Fitting a helical minibinder to a response regulator domain

A surface that mixes oily side chains with charged ones poses a chemical problem: a binder has to cover the first kind without cutting the second off from water or a polar partner. Our target, a response regulatory domain-containing protein, has such a site, with valines, isoleucines and prolines lying beside lysine, arginine and glutamate.

Target sequence: MCPVNREGETPRHPNLVTRDTSTETIRDPSQVLVVGRSPVNRVVISKIVERSGLKPISESPDTAARILRSLIPGAVVLDGGADNKDCDNLMSSIAALRRASGKSQPPVILLSTKNGTTESLGLSDIIDVVVAKPITPERLQPVIDRLIGR

Starting minibinder, 68 residues: SLKKLQKKYKKIAKKLVKYHDRIVELEATGDQSGDTLDEIEANAKKERKAFKRYAKLHAMYDAEELAQ

Modelled complex:
């Protein structure tokens, strides 16, 4: 019986997954898709995601739909911008993923300029949780952990 | 202006990342010396302060954007 690989090589964090995105969709619940128009905000959110031991995948609203065709993430974090509408183009893509992956996955968080619930703010029912800005670890990390089951 | 505010919060977000990444680097060494623990704590304090400033700048940016 061959031993399991004992090279002892701790991955040097080969966080780069080389994949051929033209051939299949990958489901990875440890990945969190981070979407927004502000690259700066995406970087900050991504660092918060990393605190939970999860891998952030950072995209603009224009590029995120293509990722969702090849990746089913464990959660989606949307930065709605000043009027909460920056990511509205993704709602149909996320709905399609939920049908393919099961009823309520992936869960969706909206980072909002306004306090309230999805219902009280009149937001798409695709959005499961609203987290009010400012974007801080204290506001966002517990929500991510709860939704992913950490 | 929006561009001026964006430059400011971009600069503070780069500092946030720098402080966070330094903490991760130091923790990965496993070094429990007093000097290393002090450096971790110093970066943690800087990170907390940077988050507060980032939050202020981005709130100002969002308010300015809505006014347009």
């Amino acid at each position: 019986m061959c031993p399991v690989n004992r090279e002892g090589e701790t991955p040097r964090h080969p966080n780069l997954v080389t994949r051929d995105t033209s051939t299949e969709t990958i489901r990875d619940p440890s990945q969190v898709l981070v979407v927004g128009r502000s690259p700066v905000n995406r970087v900050v959110i991504s660092k918060i995601v990393e605190r939970s031991g999860l891998k952030p995948i950072s995209e603009s609203p224009d590029t995120a739909a293509r990722i969702l065709r090849s990746l089913i993430p464990g959660a989606v974090v949307l930065d709605g911008g000043a009027d909460n509408k920056d990511c509205d183009n993704l709602m149909s893509s996320i709905a399609a993923l939920r049908r393919a992956s099961g009823k309520s996955q992936p869960p969706v968080i909206l980072l909002s300029t306004k306090n309230g619930t999805t219902e009280s703010l009149g937001l798409s029912d695709i959005i499961d949780v609203v987290v009010a800005k400012p974007i801080t670890p204290e506001r966002l990390q517990p929500v991510i952990d709860r939704l992913i089951g950490r | 202006s929006l561009k001026k505010l964006q430059k400011k919060y971009k600069k503070i977000a780069k500092k946030l990342v720098k402080y966070h990444d330094r903490i991760v680097e130091l923790e990965a060494t496993g070094d429990q010396s007093g000097d290393t623990l002090d450096e971790i704590e110093a970066n943690a304090k800087k990170e907390r302060k940077a988050f507060k400033r980032y939050a202020k700048l981005h709130a100002m940016y969002d308010a300015e954007e809505l006014a347009q």

Every structure and every change in binding described here comes from computation, not measurement. Each variant is compared with the parent, the best design so far, and all mutations are in the binder. The first parent is the starting design, which cannot be placed reliably on the target.

What does A13L, a larger nonpolar side chain in helix 1, do? Prediction: it is expected to reduce affinity. Neither version has a dependable position on the target, so contacts cannot explain why. The parent stays.

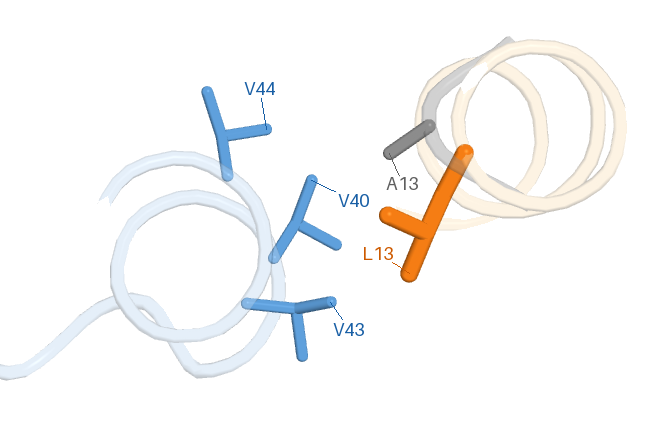
A13L near target Val40, Val43 and Val44, with the old side chain gray, the new one orange and target residues blue. Dashes in these pictures mark polar contacts in a single prediction; the description keeps to bonds found in a majority of the models.

How does H58L fare in helix 2? Prediction: the mutation is predicted to be harmful. Leucine lacks histidine's ability to form hydrogen bonds, but the complex is too uncertain to identify a lost partner.

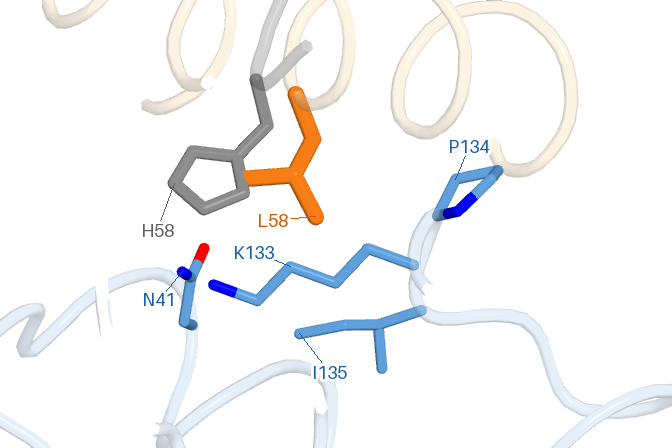
H58L with target Asn41, Lys133, Pro134 and Ile135.

What if F51L and E65R are combined in helix 2? Prediction: the pair is predicted to be deleterious. One removes an aromatic ring and the other reverses a charge. Their effects cannot be separated, and the binder's placement remains unclear.

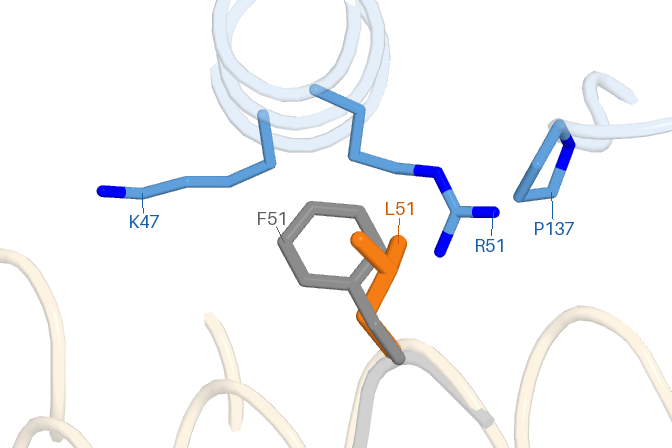
F51L near target Lys47, Arg51 and Pro137, with the parent overlaid on the variant's pose.

What about D21T in helix 1? Prediction: lower affinity is expected. Threonine removes a negative charge and suits helices poorly, but there are no trustworthy contacts to show what matters here.

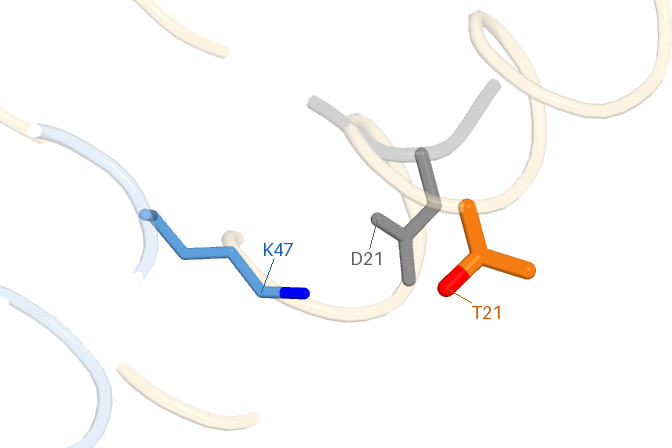
D21T beside target Lys47.

What happens with F51D, a charge in place of the helix 2 ring? Prediction: this is predicted to be harmful. The position may prefer a nonpolar side chain, though neither design docks clearly enough to confirm it.

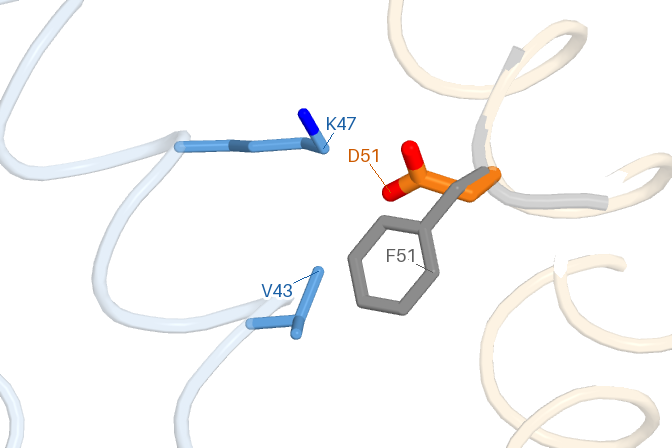
F51D near target Val43 and Lys47, with the parent overlaid on the variant's pose.

How does helix 1 take L16S? Prediction: the swap is expected to reduce affinity. Small, polar serine gives up leucine's hydrophobic surface, a plausible cost, although the binding geometry is still unresolved.

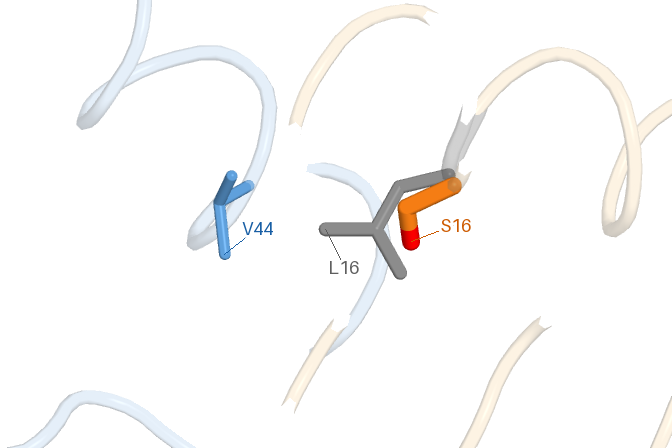
L16S beside target Val44.

What does Y9M do, earlier in the same helix? Prediction: it is expected to enhance affinity. With flexible methionine replacing tyrosine, the binder takes up a definite position, where its Met9 just grazes target Val40 and Asn41. So light a contact suggests that removing an awkward ring may matter more than anything methionine adds. This variant becomes the parent.

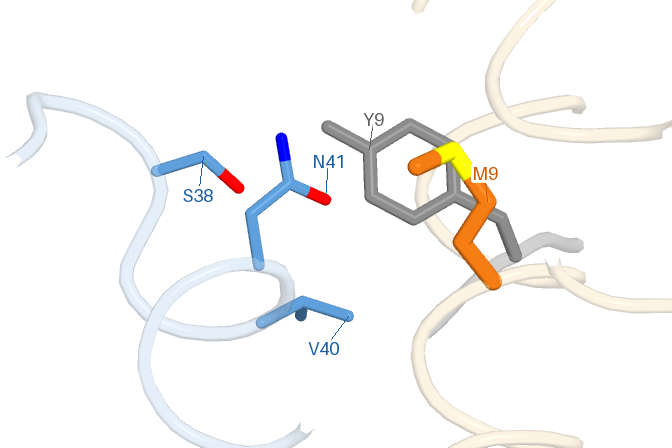
Y9M with target Ser38, Val40 and Asn41.

What about L16H in this new parent? Prediction: it is predicted to be strongly deleterious. The binder's Leu16 rests against target Val44, and with histidine the complex loses its defined arrangement. A polar ring is probably a poor partner for valine's methyl groups.

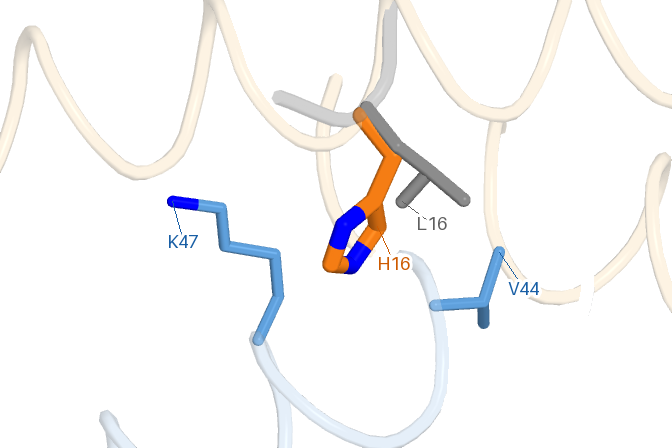
L16H near target Val44 and Lys47, with the variant overlaid on the parent's pose.

How does Y54D fare in helix 2? Prediction: a large loss of affinity is expected. The binder's Tyr54 hydrogen-bonds to target Asn41 and lies against both Asn41 and Val44. Short, charged aspartate probably cannot cover that surface, and the variant has no reliable placement.

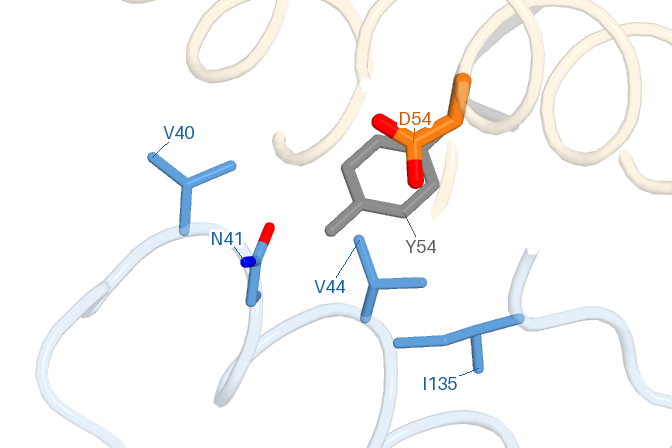
Y54D near target Val40, Asn41, Val44 and Ile135, with the variant overlaid on the parent's pose.

What do A55D and E65D do together in helix 2? Prediction: they are predicted to be very harmful. In the parent, Ala55 meets target Pro134 and Glu65 meets target Ala82, while the variant has no clear docking position. A charge pressed against proline's nonpolar ring could be responsible, but so could the shorter side chain at position 65.

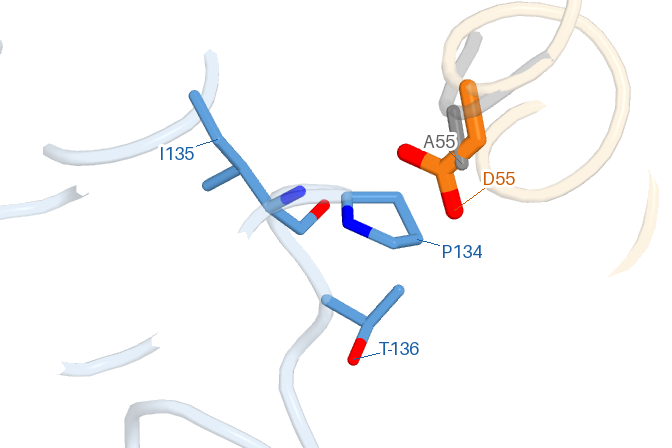
A55D with target Pro134, Ile135 and Thr136.

What difference does F51M make? Prediction: it is predicted to be neutral. Methionine touches the same target residues as phenylalanine, Val44, Ile48 and Pro137, suggesting that a long nonpolar chain can stand in for the ring. Elsewhere, binder Tyr54 gains contact with target Val40, and binder Asp62 nears the like charge of target Asp79. Binder Leu16, His20 and His58 lose their packing against target Val44, Glu50 and Ile135, respectively. The parent keeps Phe51.

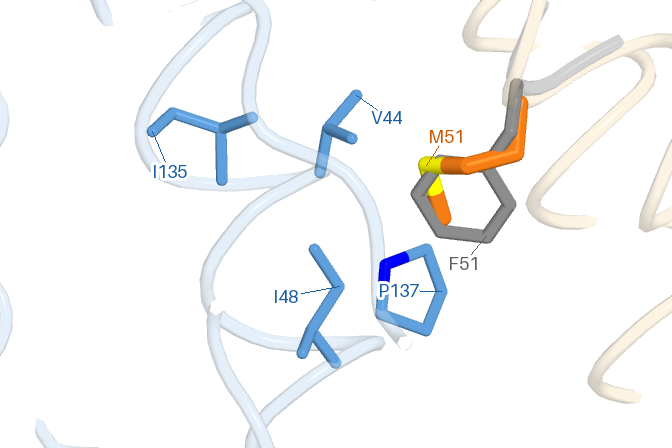
F51M with target Val44, Ile48, Ile135 and Pro137.

What happens with V17W in helix 1? Prediction: the mutation is expected to reduce affinity sharply. The binder's Val17 sits against target Lys47. Tryptophan may be too bulky for that space, since the variant no longer settles into a clear position.

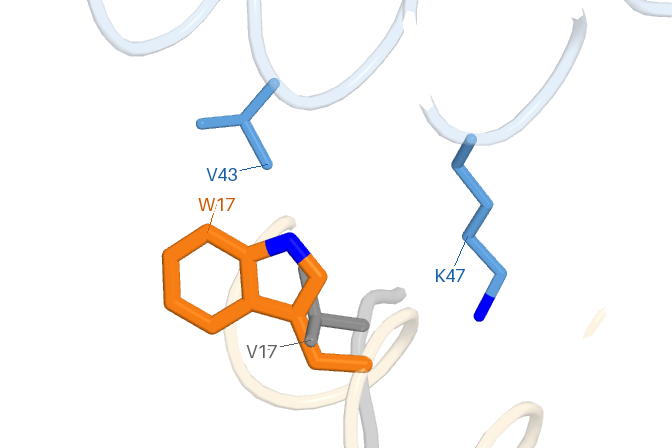
V17W with target Val43 and Lys47.

How does L16I, a swap between isomers, compare? Prediction: it is expected to enhance affinity greatly. Both side chains touch target Val44, so the contacts do not explain the size of the gain. Isoleucine branches closer to the backbone and may fit more snugly, while keeping the hydrophobic character that serine and histidine lack. L16I joins Y9M in the parent.

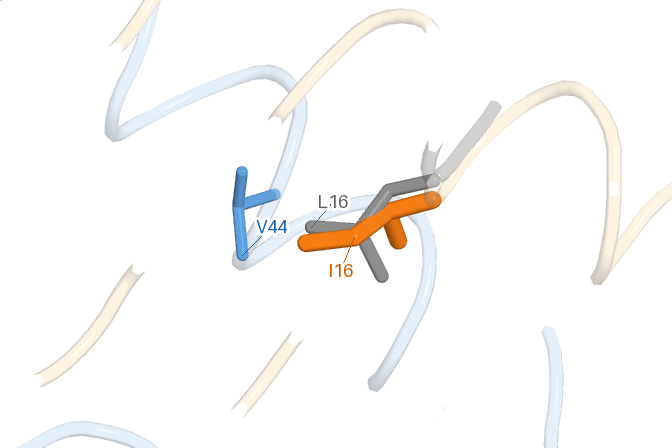
L16I beside target Val44.

What does trimming helix 1 with I12A do? Prediction: this is predicted to be helpful. Neither residue makes lasting contact with the target, so any explanation is indirect. Alanine favors helices and may steady this one. The mutation is carried forward.

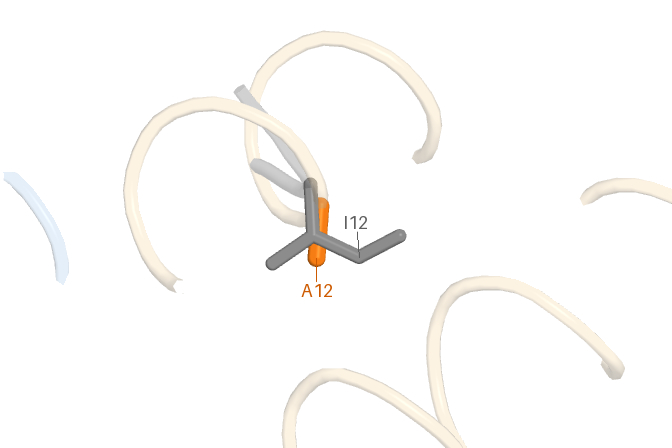
I12A, with no target residue close enough to be drawn.

What about L66T, near the end of helix 2? Prediction: it is predicted to be beneficial. The binder's Leu66 touches target Ala82 and Asp83, whereas threonine has no steady partner. Binder His58 gains contact with target Pro134 but loses a hydrogen bond to target Asn41, and binder Asp62 loses its salt bridge to target Lys133. These changes offer no clear reason for the gain. L66T enters the parent.

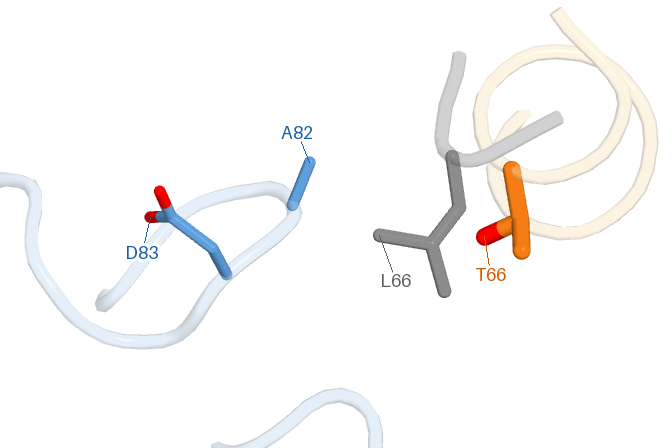
L66T with target Ala82 and Asp83.

How does Y54V fare? Prediction: it is expected to reduce affinity substantially. Valine still touches target Val44 but loses tyrosine's hydrogen bond to target Asn41, which binder His58 now engages. His58 loses its packing against target Pro134 and Ile135, and binder Ile16 parts from target Val44. A large ring at position 54 may help seat both helices. The parent is unchanged.

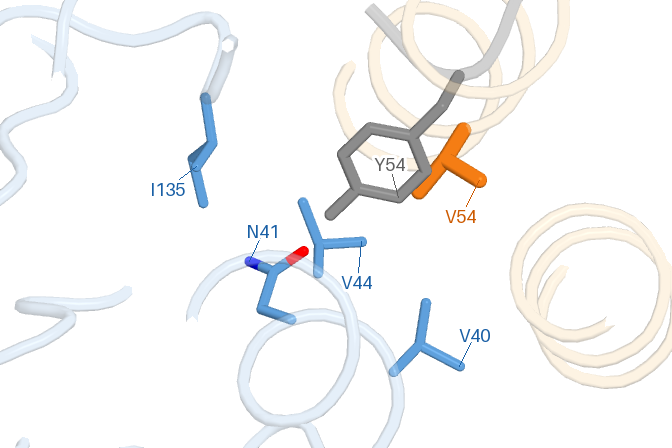
Y54V with target Val40, Asn41, Val44 and Ile135.

What if Y54F is paired with D62I in helix 2? Prediction: together they are expected to enhance affinity. The binder's Phe54 gives up the hydrogen bond to target Asn41 but now contacts target Val40 and Ile135 as well as Val44. Its Ile62 lies against target Thr113 and Lys133, which aspartate only brushed. Broader nonpolar contact is a likely reason, though neither mutation can be credited alone. Both are kept.

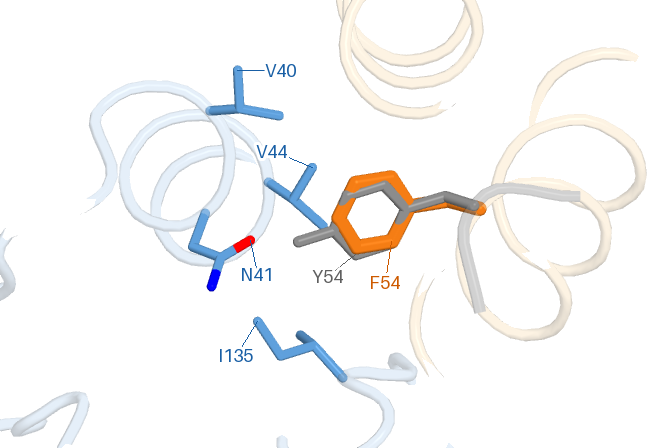
Y54F with target Val40, Asn41, Val44 and Ile135.

What do F51V and E65H do together? Prediction: the combination is predicted to be deleterious. The binder's Phe51 reaches target Val44, Ile48, Arg51 and Pro137, but valine reaches only Pro137. Its His65 merely skims target Ala82, where glutamate made fuller contact. Either loss could contribute, and the parent stays.

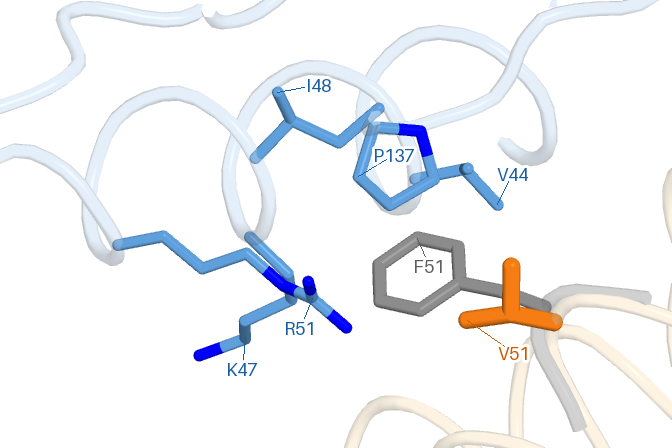
F51V with target Val44, Lys47, Ile48, Arg51 and Pro137.

The best design overall carries Y9M, I12A, L16I, Y54F, D62I and L66T. It has a confidently modelled interface and is predicted to bind far better than the starting design.

Final sequence: SLKKLQKKMKKAAKKIVKYHDRIVELEATGDQSGDTLDEIEANAKKERKAFKRFAKLHAMYIAEETAQ

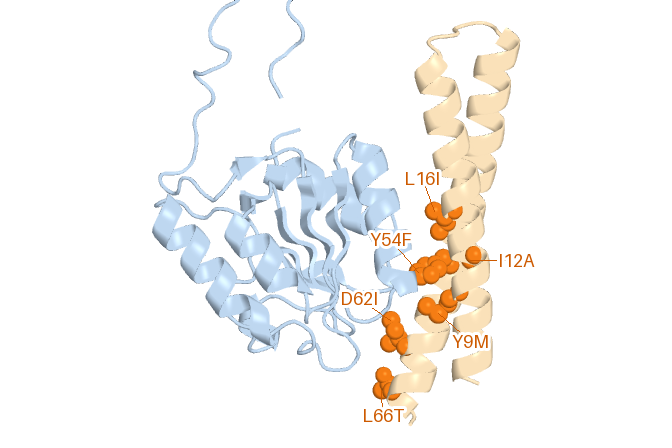
The final complex, with the target pale blue, the binder pale orange and side chains that differ from the start as orange spheres.

For this target, the predictions favor a hydrophobic center built from binder positions 16, 51 and 54, all touching target Val44. Position 16 does best with isoleucine and poorly with polar residues. Position 51 suits phenylalanine or methionine, both long enough to span target Val44, Ile48 and Pro137. Position 54 favors an aromatic ring, with the best result coming from phenylalanine paired with isoleucine at 62.

Around that center, the predictions favor keeping binder Asp21, which forms a salt bridge with target Lys47, and binder His58, which hydrogen-bonds to the backbone of target Ile135. Binder His20 and Glu47 also pair with target Glu50 and Arg51, respectively, though no variant tests them. Methionine at 9, alanine at 12 and threonine at 66 are favored despite little or no target contact. The changes to avoid are added bulk at 13 or 17, aspartate at 51 or 54, and valine at 54. Shorter side chains at 51, a charge at 55 and replacements for binder Glu65 also look unfavorable, but that evidence comes largely from paired mutations.